# Side-chain swaps in a nanobody against molybdenum cofactor biosynthesis protein D

The nanobody covered a patch of strands on molybdenum cofactor biosynthesis protein D from *Caldiarchaeum subterraneum*, together with an adjoining loop, a short helix and the C-terminal tail. All structures and rankings were computed, and none was tested experimentally.

Target sequence: MAGGRLKILTKYYAVLRERVGKASEEFELPQGSTVIDFLEKLRQVYGGVLGDLFEGDGLRTGFALALNGESLDRKLWASTRLKDGDVVVVLPPIAGGYLKLGSLTPRWP

Starting nanobody: QLQLVESGGGLVQAGGSMRLSCAASRNAFIGIMGWHRQAPGKQRELVAKIEDGSTTYADSVKGRFTISRDNTKNTVYLQMNSLKVEDTAVYYCAADVSFLDKTYWGQGTQVTVSS

In silico complex, binder last:
Amino acid sequence: MAGGRLKILTKYYAVLRERVGKASEEFELPQGSTVIDFLEKLRQVYGGVLGDLFEGDGLRTGFALALNGESLDRKLWASTRLKDGDVVVVLPPIAGGYLKLGSLTPRWP
Amino acid sequence: QLQLVESGGGLVQAGGSMRLSCAASRNAFIGIMGWHRQAPGKQRELVAKIEDGSTTYADSVKGRFTISRDNTKNTVYLQMNSLKVEDTAVYYCAADVSFLDKTYWGQGTQVTVSS
């Protein structure tokens, strides 16, 4: 489609899941959007329940972000452009900075 | 894109030992890591997996093989002791990346056990 938009999947864990009330969600963003643009969209939709987690254009110190299963350094958020189908996950600080993830991913035998 | 870098493998006498290693990107969130193998003419089979400290082994290798993981390096190891000719196969490292419904596979390393 002309003027296509990106479909970005996110998943919610810990305090984010509790406050958002969903396990996952898909957002549409304009072509050319960055990780910071995704965080702004999240703030627009959920600022009422997640507002204390946002600072400036990003998140409070201690939060991590995974792009397609890999951590992304905060200094790269503004310069990292998203692609259609990307998975972006915000991870809150928990002992050591990460949440253990029980998984429903496809299982090996 | 995630890459799995395998090392180890080669030729070993029956009764001998060998250690395989497989490293993923240090910044990857990985839930399950492990090893599968495929002998000529056979289907690929699970050898060992480790998830959150919990290990699982194929019956044919229990007591002889040990899987371990160094989370600081995102690296999985397979210590293979008391090797048998029947252990001859291509061994593949595999990892399930958290948040994704996708298993990543190494290119495989040959293990040959001679009598």

Each candidate was built on the parent sequence, the best design up to that point. Numbering was sequential along each chain, including the nanobody's binding loops, CDR1 to CDR3.

## Asparagine 27 to isoleucine and alanine 28 to aspartate

In CDR1, Asn27 shared a backbone hydrogen bond with target Ser71, while Ala28 grazed target Gly69 and Glu70. Predicted affinity decreased sharply with these swaps. No reliable pose emerged, although aspartate may have been repelled by Glu70.

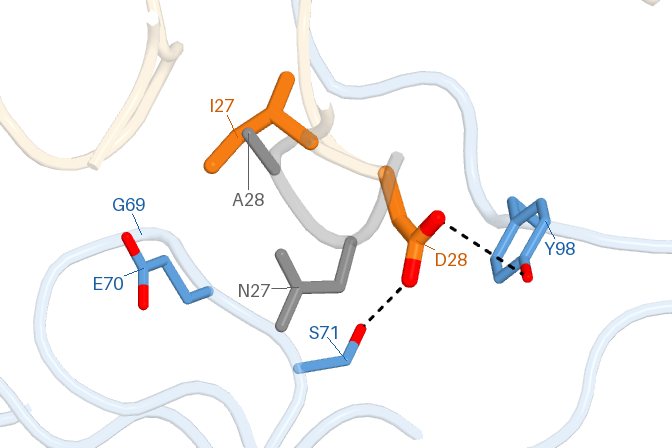
Asparagine 27 to isoleucine and alanine 28 to aspartate, with old side chains gray, new ones orange, and target Gly69, Glu70 and Ser71 blue. Here and below, any dashes link polar atoms that lie close in one sampled model; the text follows the consensus of the predictions, so the two can differ.

## Asparagine 27 to glutamine and alanine 94 to methionine

This candidate lengthened both Asn27, bonded to target Ser71, and CDR3's Ala94, which lay against target Trp108. It ranked far worse and could not be placed with confidence. Methionine possibly crowded the tryptophan, but neither swap was tested alone.

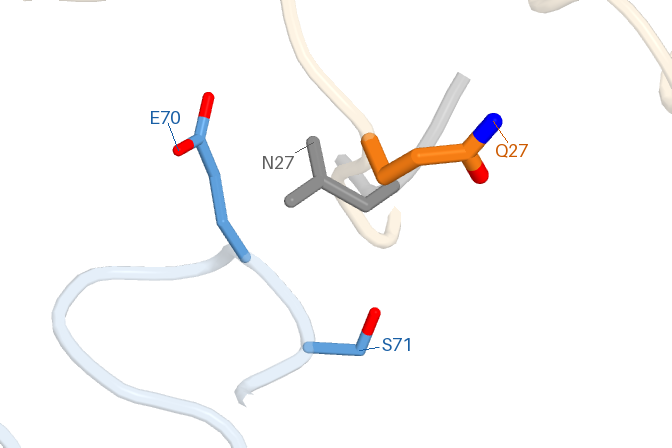
Asparagine 27 to glutamine, overlaid on the parent's pose near target Glu70 and Ser71.

## Lysine 49 to aspartate

Lys49 in CDR2 rested against target Trp108. Reversing its charge left the ranking essentially unchanged, and the swap was not kept. Asp49 gained a salt bridge to target Arg107 and a hydrogen bond to Trp108, but binder Asp96 and Thr103 lost their hydrogen bonds to that tryptophan, perhaps cancelling the benefit.

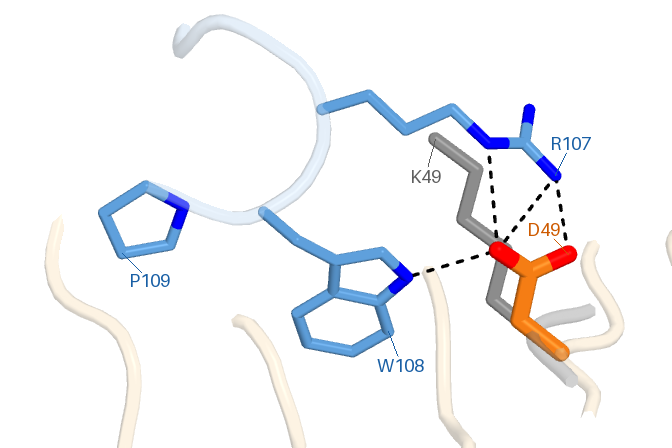
Lysine 49 to aspartate, with target Arg107, Trp108 and Pro109.

## Methionine 33 to tyrosine

Met33 in CDR1 made only marginal contact with target Trp108. With tyrosine there, the modelled interaction got weaker. The pose was too uncertain to explain why.

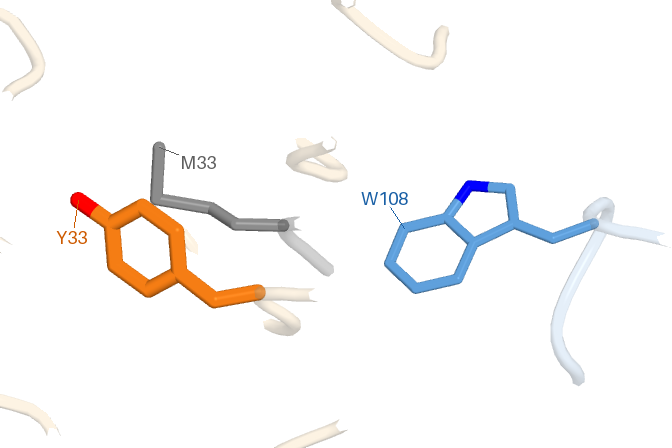
Methionine 33 to tyrosine, beside target Trp108.

## Valine 97 to glutamine and phenylalanine 99 to valine

In CDR3, Val97 skimmed target Gly69, while Phe99 nestled among target Tyr13, Ala66, Val89, Leu91 and Leu101. The candidate came out far behind in the prediction, with no dependable pose. Valine probably could not fill the ring's hydrophobic site, though glutamine may also have contributed.

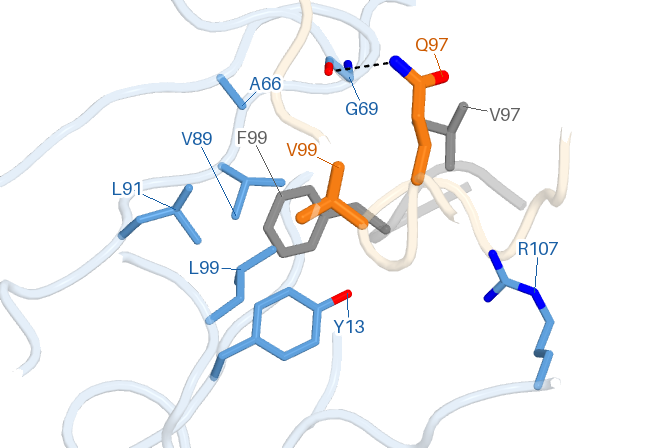
Valine 97 to glutamine and phenylalanine 99 to valine, with target Tyr13, Ala66, Gly69, Val89 and Leu91.

## Aspartate 96 to asparagine and leucine 100 to glutamine

Also in CDR3, Asp96 hydrogen-bonded to target Trp108, and Leu100 leaned on target Asn68 and Val87. Swapping both greatly decreased predicted affinity and left the pose unresolved. The lost charge, the lost hydrophobic contact or both could have been responsible.

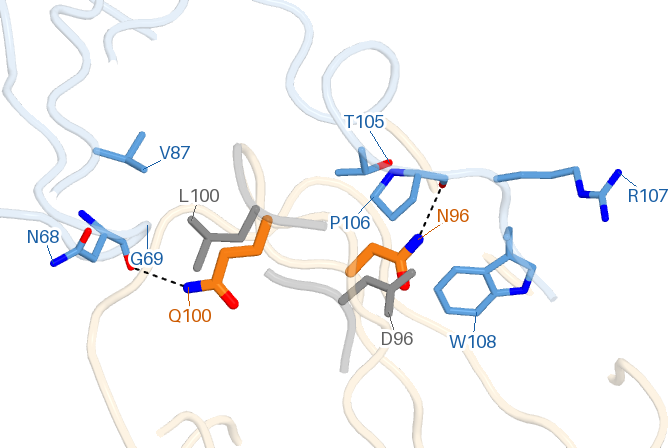
Aspartate 96 to asparagine and leucine 100 to glutamine, with target Asn68, Val87 and Trp108.

## Alanine 28 to tyrosine

The methyl group of Ala28 scarcely reached target Gly69 and Glu70. The tyrosine candidate ranked better and became the parent sequence. Tyr28 lay against both loop residues, and the added surface probably outweighed binder Phe29's lost contact with Glu70.

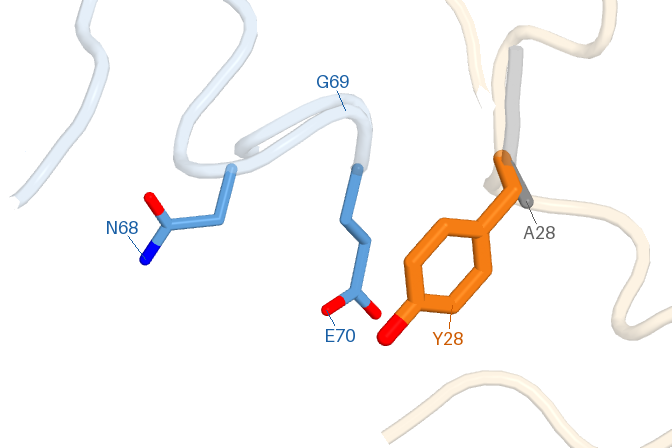
Alanine 28 to tyrosine, beside target Asn68, Gly69 and Glu70.

## Tyrosine 28 to asparagine and alanine 94 to serine

Small polar residues replaced Tyr28, on target Gly69 and Glu70, and Ala94, on target Trp108. The modelled interaction became much weaker. No trustworthy pose remained, but either swap might have removed useful nonpolar contact.

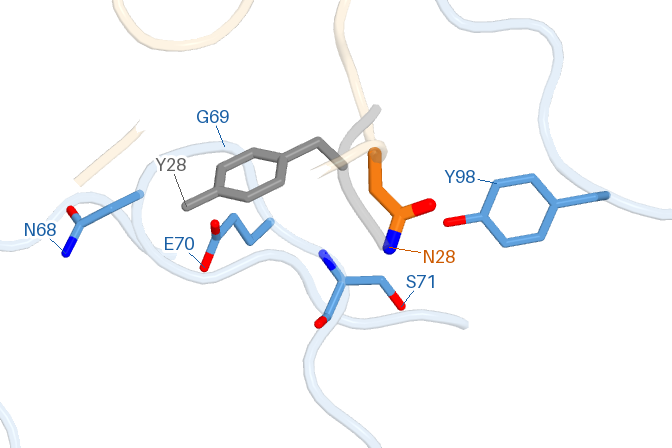
Tyrosine 28 to asparagine, with target Gly69, Glu70 and Ser71.

## Lysine 102 to arginine

Lys102 in CDR3 brushed target Arg107. Arginine ranked about level and was not retained. Its contact was equally faint, suggesting a peripheral position.

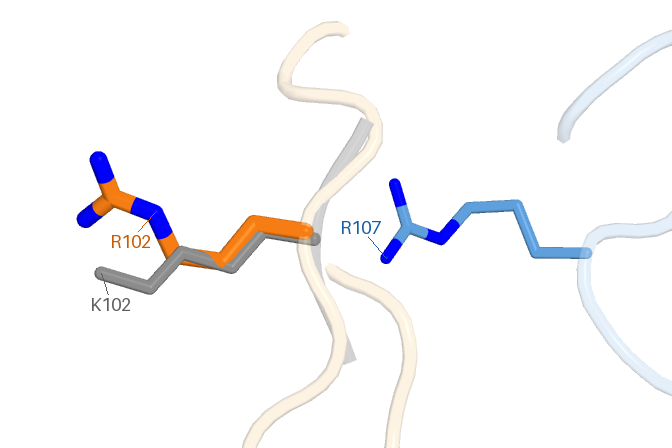
Lysine 102 to arginine, near target Arg107.

## Glycine 34 to leucine

Gly34 in CDR1 sat just within reach of target Trp108. Leucine brought a large decrease in predicted affinity. No pose was convincing, and the added bulk may have obstructed the tryptophan or disturbed the nanobody's fold.

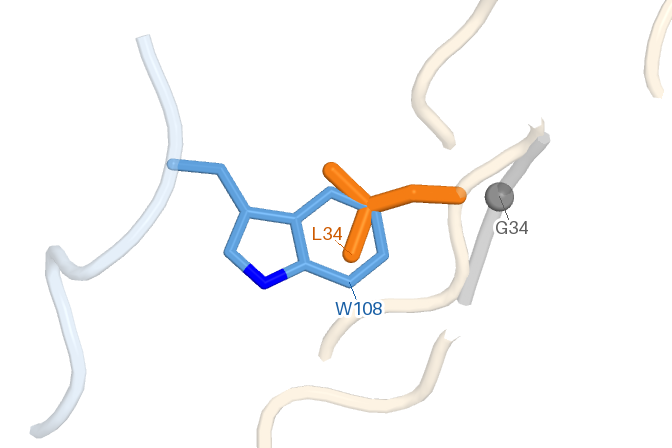
Glycine 34 to leucine, overlaid on the parent's pose beside target Trp108.

## Tyrosine 28 to proline and valine 97 to isoleucine

Tyr28 and Val97 both contacted target Gly69, with Tyr28 also covering target Glu70. This candidate ranked far worse, and its placement was uncertain. Proline removed the aromatic ring and may have strained CDR1, although isoleucine's effect could not be separated.

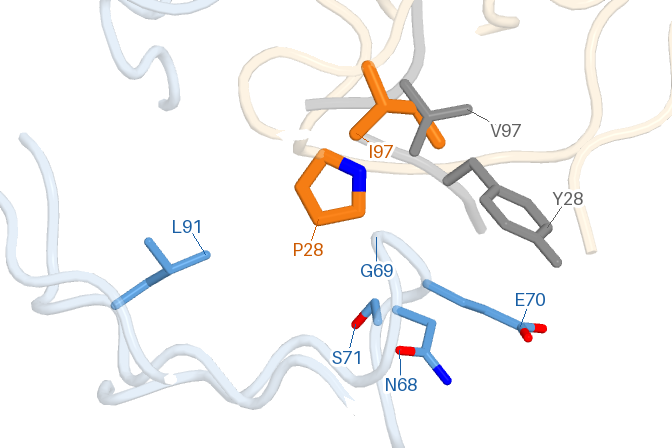
Tyrosine 28 to proline and valine 97 to isoleucine, overlaid on the parent's pose near target Gly69 and Glu70.

## Phenylalanine 29 to valine

Phe29 in CDR1 pressed against target Ala66, Ser71 and Leu91 and shared a backbone hydrogen bond with target Gly69. Valine came out behind in the prediction. Only the backbone bond survived, presumably because the side chain was too short.

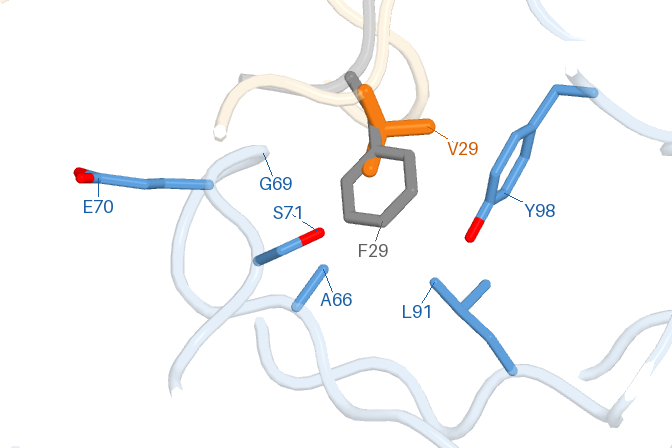
Phenylalanine 29 to valine, with target Ala66, Gly69, Ser71 and Leu91.

## Glutamate 51 to leucine and aspartate 52 to glutamate

In CDR2, Glu51 lightly touched target Gly102 and Ser103, and Asp52 met target Lys100. Predicted affinity held roughly steady, so the parent sequence stayed. Leu51 only grazed Gly102 and Glu52 still met Lys100, apparently adding little.

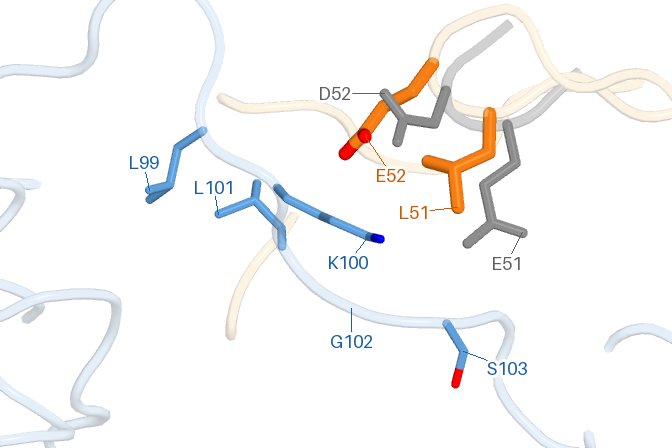
Glutamate 51 to leucine and aspartate 52 to glutamate, with target Lys100, Gly102 and Ser103.

## Phenylalanine 29 to tyrosine and leucine 100 to valine

Phe29 contacted target Ala66, Ser71 and Leu91, while Leu100 contacted target Asn68 and Val87. The modelled interaction got stronger, and both swaps were carried forward. Each new residue kept the same partners, so the contacts did not explain the gain.

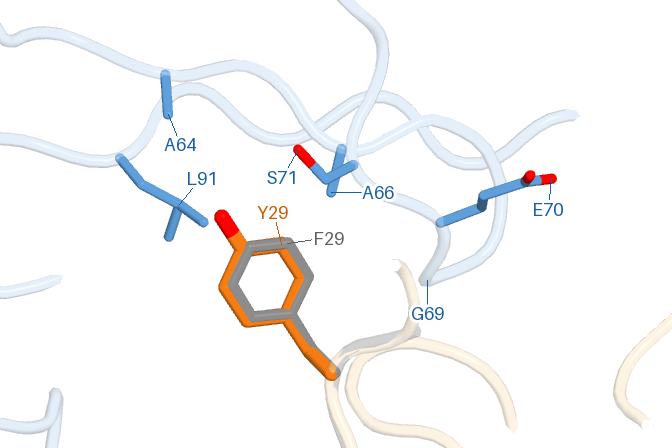
Phenylalanine 29 to tyrosine, with target Ala66, Ser71 and Leu91.

## Tyrosine 29 to leucine and valine 100 to leucine

Leucine replaced both Tyr29, on target Ala66, Ser71 and Leu91, and Val100, on target Asn68 and Val87. The candidate fell far behind in the prediction. Leu100 kept those partners, but Leu29 touched only target Gly69, and binder Tyr28 lost a hydrogen bond to target Glu70. Because earlier parents had tolerated Leu100, the missing ring seemed the likelier main cause.

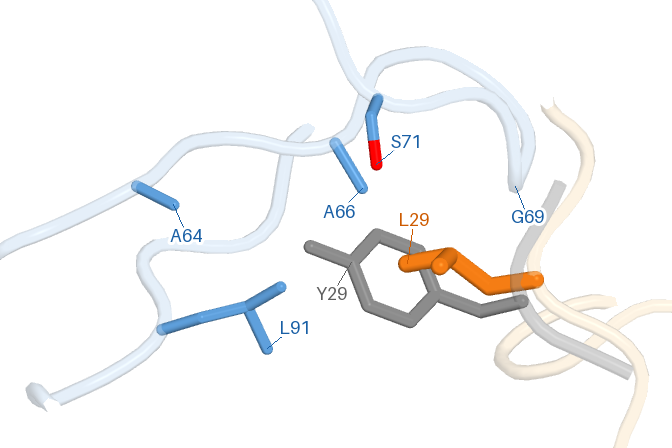
Tyrosine 29 to leucine, with target Ala66, Gly69, Ser71 and Leu91.

## Glutamate 51 to tyrosine and serine 98 to leucine

Glu51 had no consistent partner in this parent, and CDR3's Ser98 skirted target Gly69 and Leu101. Predicted affinity increased, and both swaps were kept. Tyr51 lay against target Leu99 and Gly102 and hydrogen-bonded to their backbones, while Leu98 met target Tyr98. Binder Tyr29 also reached Tyr98, and binder Asp52 gained contact with Leu99 and a salt bridge to target Lys100. Together, the swaps probably improved coverage of the helix.

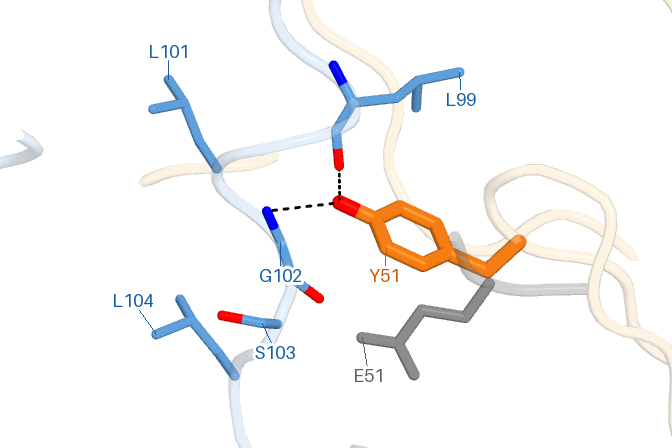
Glutamate 51 to tyrosine, with target Leu99, Leu101 and Gly102.

## The resulting design and the target's preferences

The last candidate was the best overall, ranking far better than the start, with a confidently predicted interface. It carried Tyr28, Tyr29, Tyr51, Leu98 and Val100.

Final nanobody: QLQLVESGGGLVQAGGSMRLSCAASRNYYIGIMGWHRQAPGKQRELVAKIYDGSTTYADSVKGRFTISRDNTKNTVYLQMNSLKVEDTAVYYCAADVLFVDKTYWGQGTQVTVSS

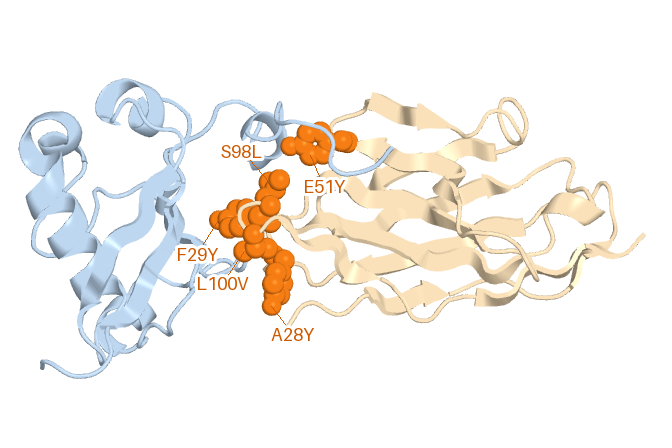
The final complex, with the target pale blue, the binder pale orange and side chains differing from the start as orange spheres.

The predictions favored aromatic rings at binder positions 29 and 99, over the hydrophobic strand surface around target Ala66 and Leu91. Along the target's Gly69 to Ser71 loop, they favored tyrosine at binder position 28, flanked by backbone hydrogen bonds from positions 27 and 29. Binder Tyr51 and Leu98, tested only together, suited the helix, with an acidic residue at 52 facing target Lys100. Valine or leucine at binder position 100 covered target Val87.

Around target Trp108, the predictions favored keeping binder Met33 and the small Gly34 and Ala94. They disfavored added bulk there and aliphatic replacements for the ring at 29. Paired swaps also cautioned, less conclusively, against changing binder Asn27, Asp96 or Val97, removing the rings at 28 and 99, or making position 100 polar.